Student: Which surface does this minibinder cover? Its target is an Alba-like domain-containing DNA/RNA-binding protein from Synchytrium.

Target: MENYRQKEVGEDDPPSDPEEIIITVNSKASQVSQQISKLLQDSLCNQANKEVVISGKGIAMNKAITVVELLKRSWNSHSGILNVSTELDSCKAADLWEPVTADLDRIYVIRNTPRIRLRVWTSTP

Starting binder: DDIEDILDEILDDPALRRDVIEAIEELIKQAEKEAQKSDEENDELYRQFIEPFKDFIKAIKKIID

Here is the predicted structure of the unmutated complex.
Amino acid sequence: MENYRQKEVGEDDPPSDPEEIIITVNSKASQVSQQISKLLQDSLCNQANKEVVISGKGIAMNKAITVVELLKRSWNSHSGILNVSTELDSCKAADLWEPVTADLDRIYVIRNTPRIRLRVWTSTP
Amino acid sequence: DDIEDILDEILDDPALRRDVIEAIEELIKQAEKEAQKSDEENDELYRQFIEPFKDFIKAIKKIID
């Protein structure tokens, strides 16, 4: 009946950093902020120089920003300096539609989703 | 519904709302600056950031007022 069926090829995501935390609409910003604060405190105490990347796509970008602003506030009472670097890019995803008959060409539908990446690390004054 | 969930976490904290708005306004300026440099498909990419960010700020301000 339909001349095409959908076949998902997968999303093209940029390479992830070692400690990437992906924010979704279901994430709780305060809980994520506490998790990051603990990671950074442990890194500072161990002198491991750890970075944390908080990322969010589409509407989750606003929540990722909120997580970082919460982190900045809670960090005021700690001894280190909190540094933040922001990157804006896009993620591409391809939806492949293959024909059920051999004579038709397959169709790609490309989606671009905006993404924010907030890189956070600590340093000593 | 998804926007409401995000808003719920910031609605009870006026200082957090201000900080989030300021951070987003700076990102809008950044995206507008990059869009002016690009005369091609990249202009559309950076505009994808501007409208959702502006819509979010409008939603916050509407609730305050």
């Amino acid at each position: 009946m339909e001349n095409y069926r959908q076949k998902e090829v997968g999303e093209d995501d940029p390479p992830s950093d070692p400690e990437e935390i992906i924010i979704t609409v279901n994430s709780k910003a305060s809980q994520v902020s506490q998790q990051i604060s603990k990671l950074l405190q442990d890194s500072l105490c161990n002198q491991a120089n750890k970075e944390v990347v908080i990322s969010g796509k589409g509407i989750a970008m606003n929540k990722a920003i909120t997580v970082v602003e919460l982190l900045k506030r809670s960090w005021n009472s700690h001894s280190g300096i909190l540094n933040v670097s922001t990157e804006l890019d896009s993620c591409k995803a391809a939806d492949l539609w293959e024909p059920v008959t051999a004579d038709l060409d397959r169709i790609y539908v490309i989606r671009n989703t905006p993404r924010i990446r907030l890189r956070v690390w600590t340093s000593t004054p | 519904d998804d926007i409401e969930d995000i808003l719920d976490e910031i609605l009870d904290d006026p200082a957090l709302r201000r900080d989030v708005i300021e951070a987003i306004e700076e990102l809008i300026k950044q995206a507008e600056k990059e869009a002016q440099k690009s005369d091609e498909e990249n202009d559309e990419l950076y505009r994808q950031f501007i409208e959702p960010f502006k819509d979010f700020i409008k939603a916050i301000k509407k609730i305050i007022d």

Tutor: It covers a helical face running from target Ile59 to Arg73, with neighbouring strands and a loop. All structures and outcomes here are computer predictions of binding, not measurements. Each step alters the parent sequence, meaning the best design so far.

Student: Binder Asp19 pairs with target Arg73 but lies near the like-charged Glu69. Could Asp19→Ile weaken the interaction?

Tutor: Yes, it likely does, and no reliable pose emerges. Losing the salt bridge may outweigh relieving the repulsion.

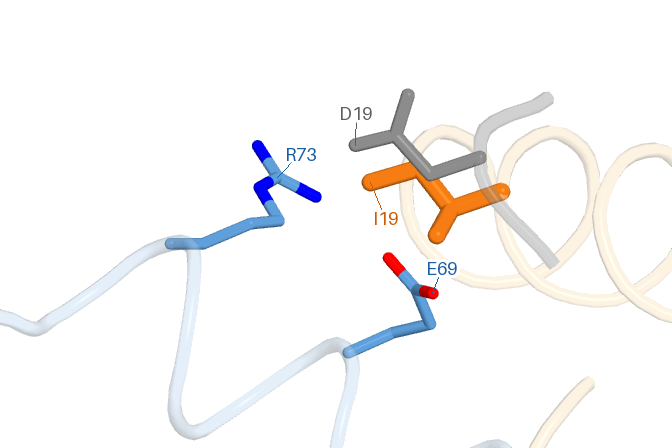
Asp19→Ile near Glu69 and Arg73, with the old side chain gray, the new one orange and target residues blue. Here and below, any dashes link polar atoms that lie close in one sampled model; the text goes by what most predictions agree on, which may be fewer bonds.

Student: Binder Phe56, in helix 3, rests against target Asn62. Is binding preserved with Phe56→Leu?

Tutor: No, predicted binding drops, and placement becomes uncertain. Leucine may cover that amide less well than a flat ring.

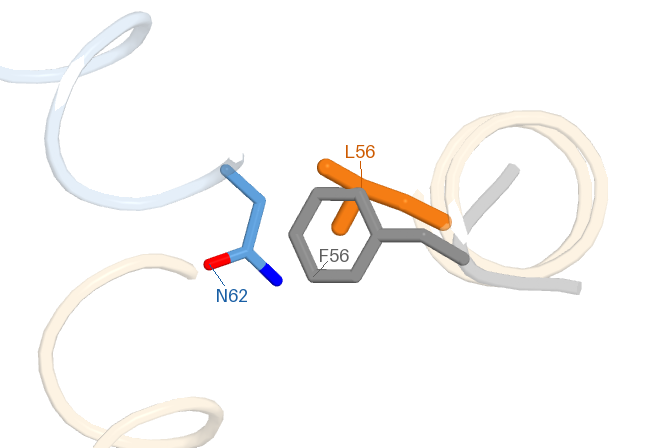
Phe56→Leu beside target Asn62.

Student: Binder Val20, in helix 2, touches target Thr66 and Glu69. Would Val20→Asn give me a better binder?

Tutor: No, a worse one is expected, with no settled pose. Burying a polar amide there is probably costly.

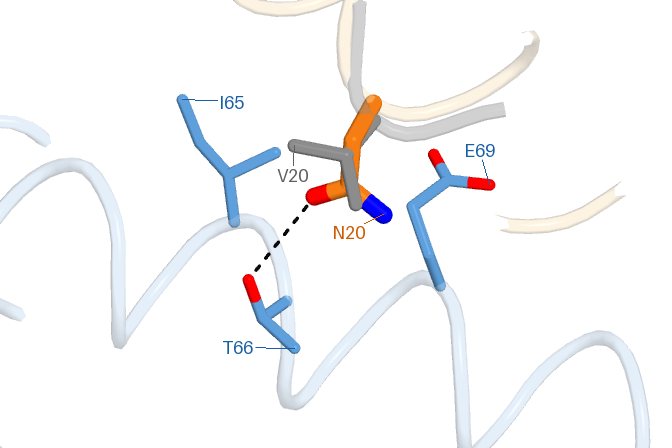
Val20→Asn with target Ile65, Thr66 and Glu69.

Student: Binder Asp2 meets target Val25 and Ile59, while binder Phe49 meets Met61, Leu88, Asp89 and Pro114. Could Asp2→Glu + Phe49→Leu weaken the interaction?

Tutor: Yes, that is the prediction. The pose is unreliable, and neither replacement can be blamed alone.

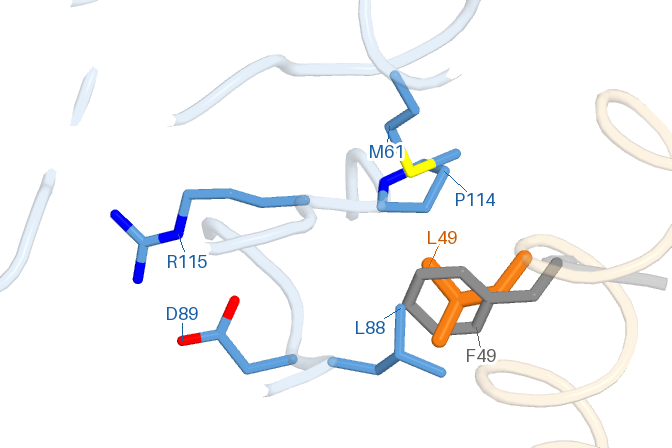
Phe49→Leu among target Met61, Leu88, Asp89 and Pro114.

Student: Binder Glu9, in helix 1, touches target Lys28, hydrogen-bonds to Ala29's backbone and pairs with Lys63. Is binding preserved with Glu9→Asp?

Tutor: Preserved and improved in the model, so Asp9 joins the parent sequence. It retains only the Ala29 contact and the salt bridge. Perhaps the shorter acid holds that bridge with less loss of flexibility.

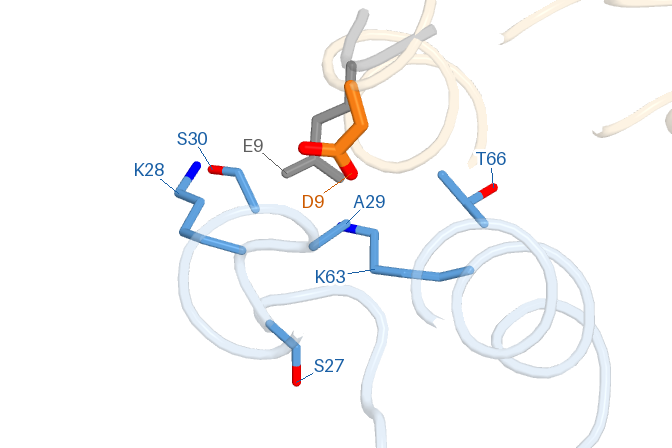
Glu9→Asp near target Lys28, Ala29 and Lys63.

Student: Binder Ile3 touches target Ile59, and binder Phe53 lies against Met61 and Ile65. Would Ile3→Val + Phe53→Tyr make a better binder?

Tutor: No, a far worse one is predicted, without a dependable pose. A hydroxyl may suit that greasy patch poorly, though valine could contribute.

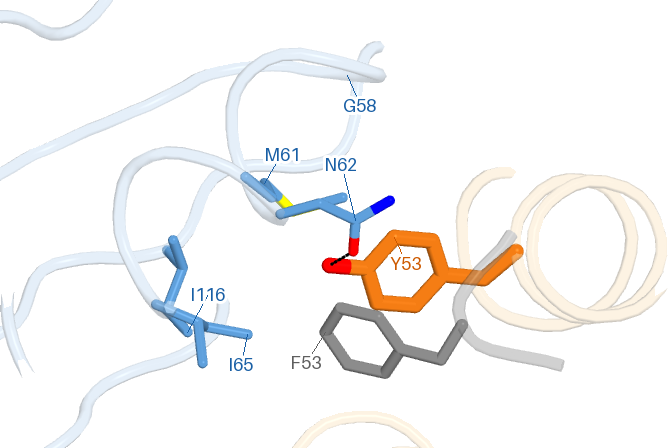
Phe53→Tyr near target Met61, Asn62 and Ile65.

Student: Binder Leu16 contacts target Glu69 and Leu70. Could Ile3→His + Leu16→Lys, which also alters that Ile59 contact, weaken the interaction?

Tutor: Yes, likely by a lot, and the binder has no clear placement. Both replacements put polar groups at hydrophobic contacts, so either could be responsible.

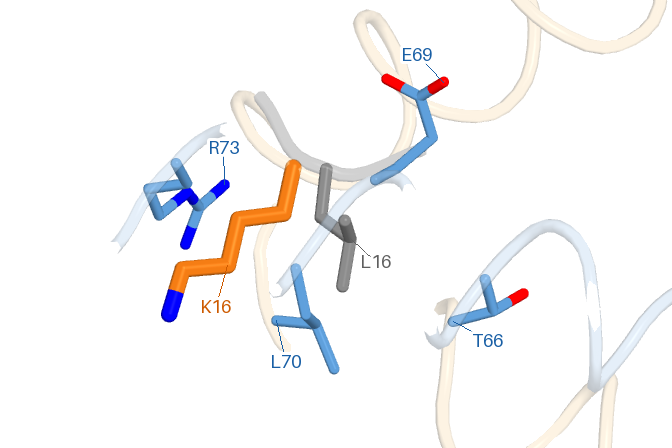
Leu16→Lys laid onto the earlier pose, near target Glu69, Leu70 and Arg73.

Student: Binder Ile6, in helix 1, leans on target Ile59 and Lys63. Is binding preserved with Ile6→Gln?

Tutor: No, computed binding is reduced. Glutamine touches Ile59 and hydrogen-bonds to its backbone, but leaves Lys63, while binder Asp2 loses target Val25. The bond apparently cannot replace hydrophobic packing.

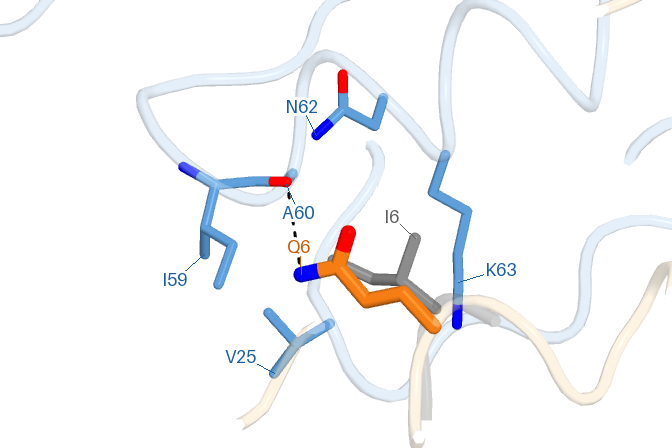
Ile6→Gln with target Val25, Ile59 and Lys63.

Student: Binder Gln48 touches target Pro114, and Ile3 still meets target Ile59. Would ordering Ile3→Met + Gln48→Met give me a better binder?

Tutor: Yes, by prediction, and both are kept. Met3 retains Ile59, while Met48 reaches target Asn112 as well as Pro114. Flexible nonpolar chains may fit better, but the credit cannot be divided.

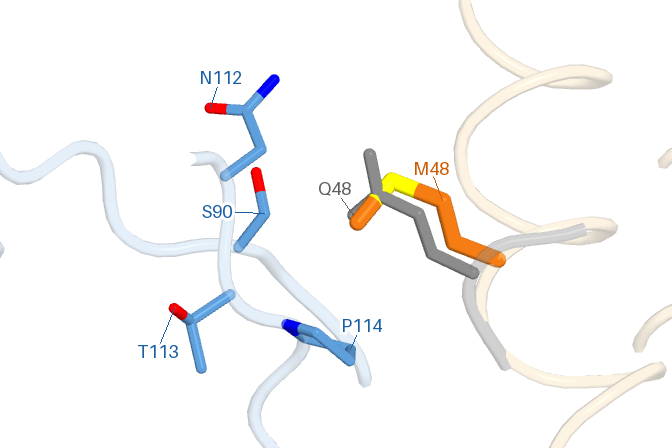
Gln48→Met beside target Asn112 and Pro114.

Student: Binder Glu22 has no lasting target contact, whereas Phe49 meets target Met61, Leu88, Asp89, Pro114 and Arg115. Could Glu22→Arg + Phe49→Ala weaken the interaction?

Tutor: Unlikely; it should strengthen it, and both carry forward. Arg22 remains unengaged, and Ala49 only grazes Met61 and Pro114. However, binder Leu45 gains target Asp89 and Ser90, and binder Pro52 gains Gly58. Helix 3 may settle closer, although the charge change could also matter.

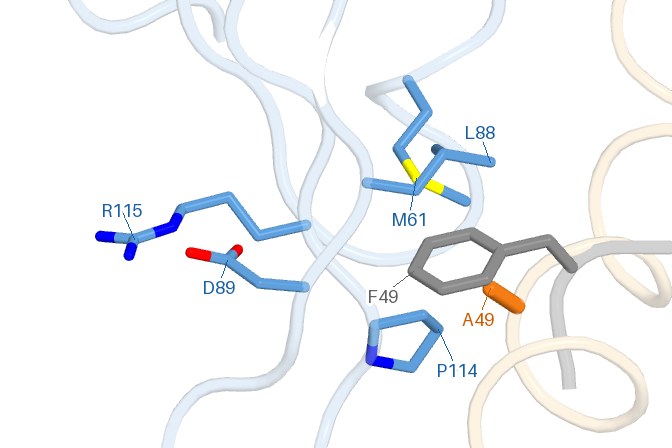
Phe49→Ala among target Met61, Leu88, Asp89 and Pro114.

Student: Asp13, in a binder loop, forms a salt bridge with target Arg73. Is binding preserved with Asp13→Ser?

Tutor: No, predicted binding falls sharply, leaving no trustworthy pose. The lost charge is the likely cause.

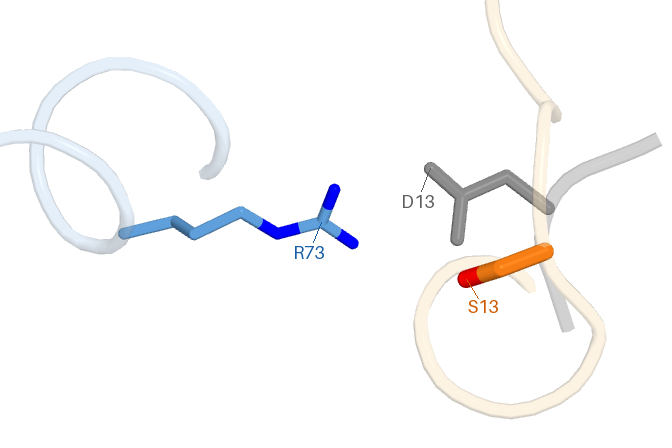
Asp13→Ser laid onto the earlier pose, beside target Arg73.

Student: Binder Ile6 now touches target Val25 and Ile59. Would Ile6→Tyr give me a better binder?

Tutor: No, a much worse one is expected. Tyrosine lies against target Asn62, Lys63 and Thr66, hydrogen-bonding to Thr66 and Asn62's backbone. Despite gains elsewhere, binder Asp9 loses Ala29 and its Lys63 bridge, suggesting that the ring displaces helix 1.

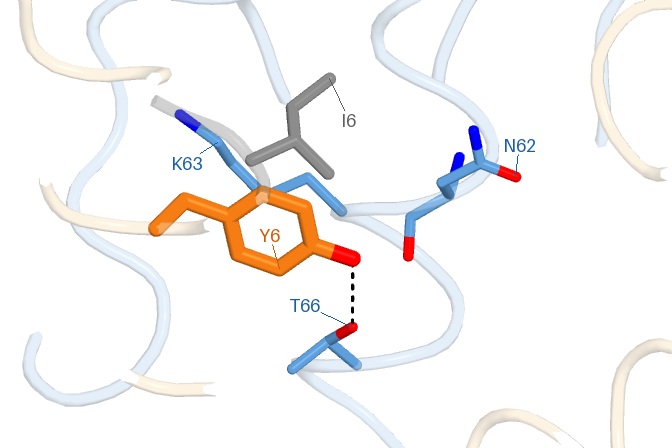
Ile6→Tyr near target Asn62, Lys63 and Thr66, with the old binder laid onto the new pose.

Student: Binder Asp9 touches target Ala29 and pairs with Lys63. Could going back with Asp9→Glu weaken the interaction?

Tutor: Yes, greatly, the model suggests. Glutamate keeps the bridge and regains Lys28 and the Ala29 hydrogen bond, but contacts shift elsewhere: binder Met3, Pro52 and Phe53 lose target Ile59, Gly58 and Leu88, respectively. The longer acid may seat the whole binder less well.

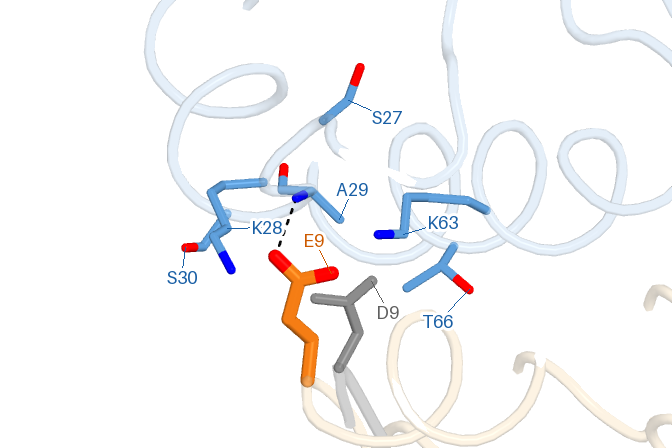
Asp9→Glu near target Lys28, Ala29 and Lys63.

Student: Binder Met48 contacts target Asn112 and Pro114. Is binding preserved with Met48→Phe?

Tutor: Yes, predicted binding is essentially unchanged, so Met48 stays. The ring adds target Ser90 and Thr113, while binder Phe53 loses Ile65, possibly cancelling the gain.

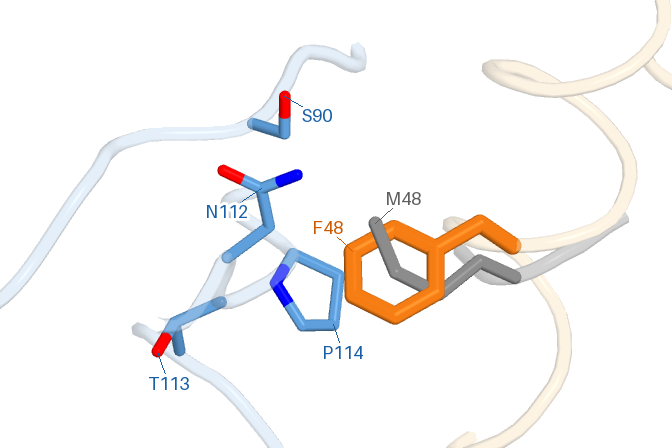
Met48→Phe with target Ser90, Asn112, Thr113 and Pro114.

Student: Would Asp13→Asn, at the bridge to target Arg73, make a better binder?

Tutor: No, a far worse one is predicted, its pose unresolved. Asparagine keeps roughly the shape yet fares like serine, which points to charge.

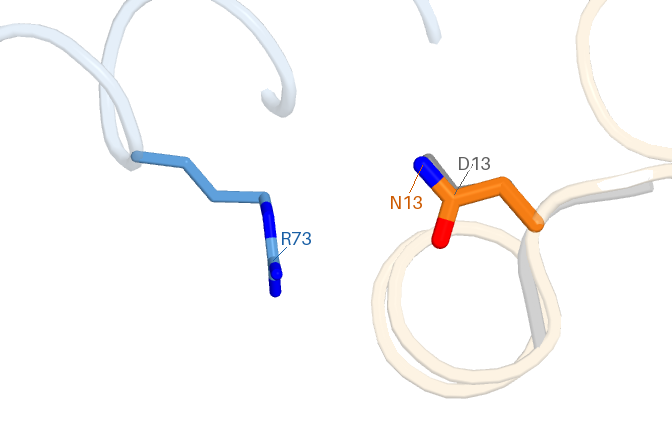
Asp13→Asn beside target Arg73.

Student: Binder Ala23, in helix 2, touches target Glu69. Could Ala23→Arg weaken the interaction?

Tutor: Unlikely; it should strengthen it, and Arg23 enters the parent sequence. It reaches target Ile65 and hydrogen-bonds to Thr86, which seemingly outweighs the nearby positive charge of Lys72.

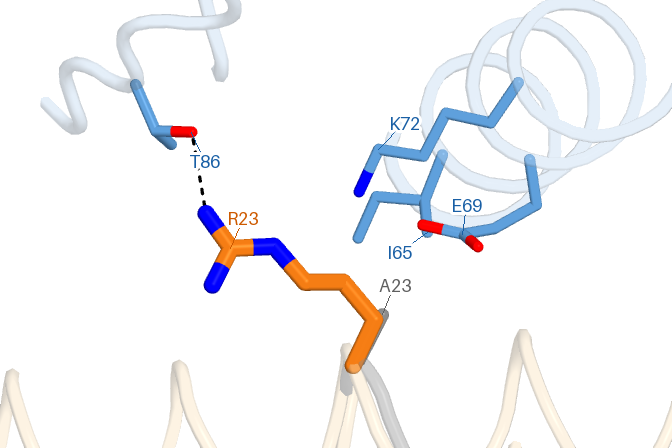
Ala23→Arg among target Ile65, Glu69, Lys72 and Thr86.

Student: Binder Ile6 now meets target Val25, Ile59, Asn62 and Lys63, and binder Phe56 also meets Asn62. Is binding preserved with Ile6→Trp + Phe56→Tyr?

Tutor: No, modelled binding is greatly reduced, with no convincing pose. Crowding at position 6 would fit the earlier tyrosine result, but this step cannot separate the replacements.

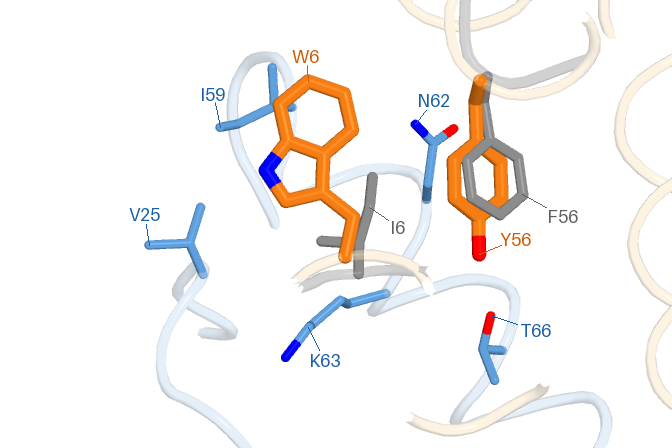
Ile6→Trp + Phe56→Tyr near target Val25, Ile59, Asn62 and Lys63.

Student: Binder Pro52, in helix 3, touches target Gly58, Met61 and Pro114, and its backbone hydrogen-bonds to Asn62. Would Pro52→Ile give me a better binder?

Tutor: Yes, a better one is predicted, and it is kept. Ile52 retains Gly58 and Met61. Binder Asp9 gains a hydrogen bond to target Ala29, and binder Arg23 and Leu45 reach Glu69 and Pro114, though Met48 leaves Asn112. Removing proline may steady the helix.

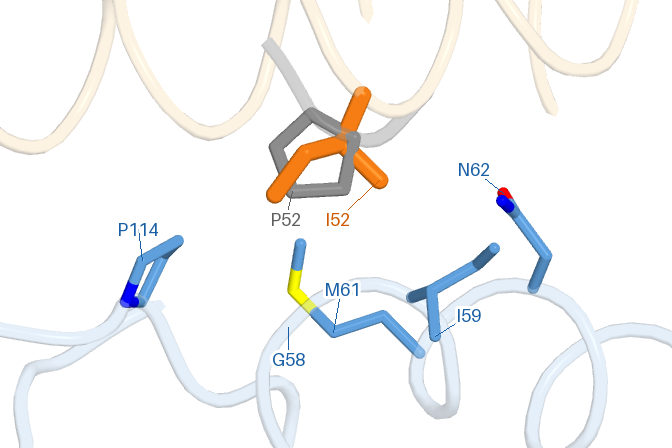
Pro52→Ile near target Gly58, Met61, Asn62 and Pro114.

Student: Which design comes out best?

Tutor: This one, carrying Ile3→Met + Glu9→Asp + Glu22→Arg + Ala23→Arg + Gln48→Met + Phe49→Ala + Pro52→Ile. Its predicted binding is far better than the start's, with a confidently modelled interface.

Final binder: DDMEDILDDILDDPALRRDVIRRIEELIKQAEKEAQKSDEENDELYRMAIEIFKDFIKAIKKIID

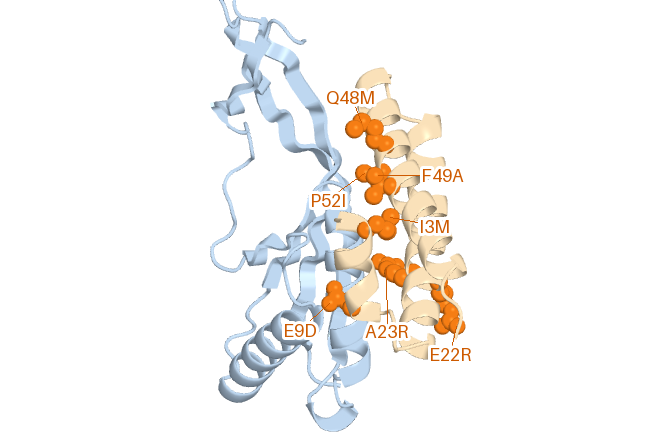
The final complex, with the target pale blue, the binder pale orange and changed side chains as orange spheres.

Student: So what does this target want from a binder?

Tutor: The predictions favor a nonpolar core flanked by charge pairs. Keep aspartate at binder position 9 for target Lys63 and at 13 for Arg73. Asp19 also beats isoleucine, and Arg23 usefully reaches target Thr86.

In the core, they favor binder Ile6 against target Val25 and Ile59, Val20 against Thr66, Ile52 against Met61 and Phe56 against Asn62. Leu16 and Phe53 look worth keeping, as do Met3, Arg22, Met48 and the small Ala49, though that evidence comes from paired replacements. Position 48 also tolerates phenylalanine.

Avoid neutralizing binder position 13, lengthening the acid at 9, making 6 or 20 polar, or putting a large ring at 6. Extra contacts alone are a poor guide, since a side chain can gain them while unseating the rest of the binder.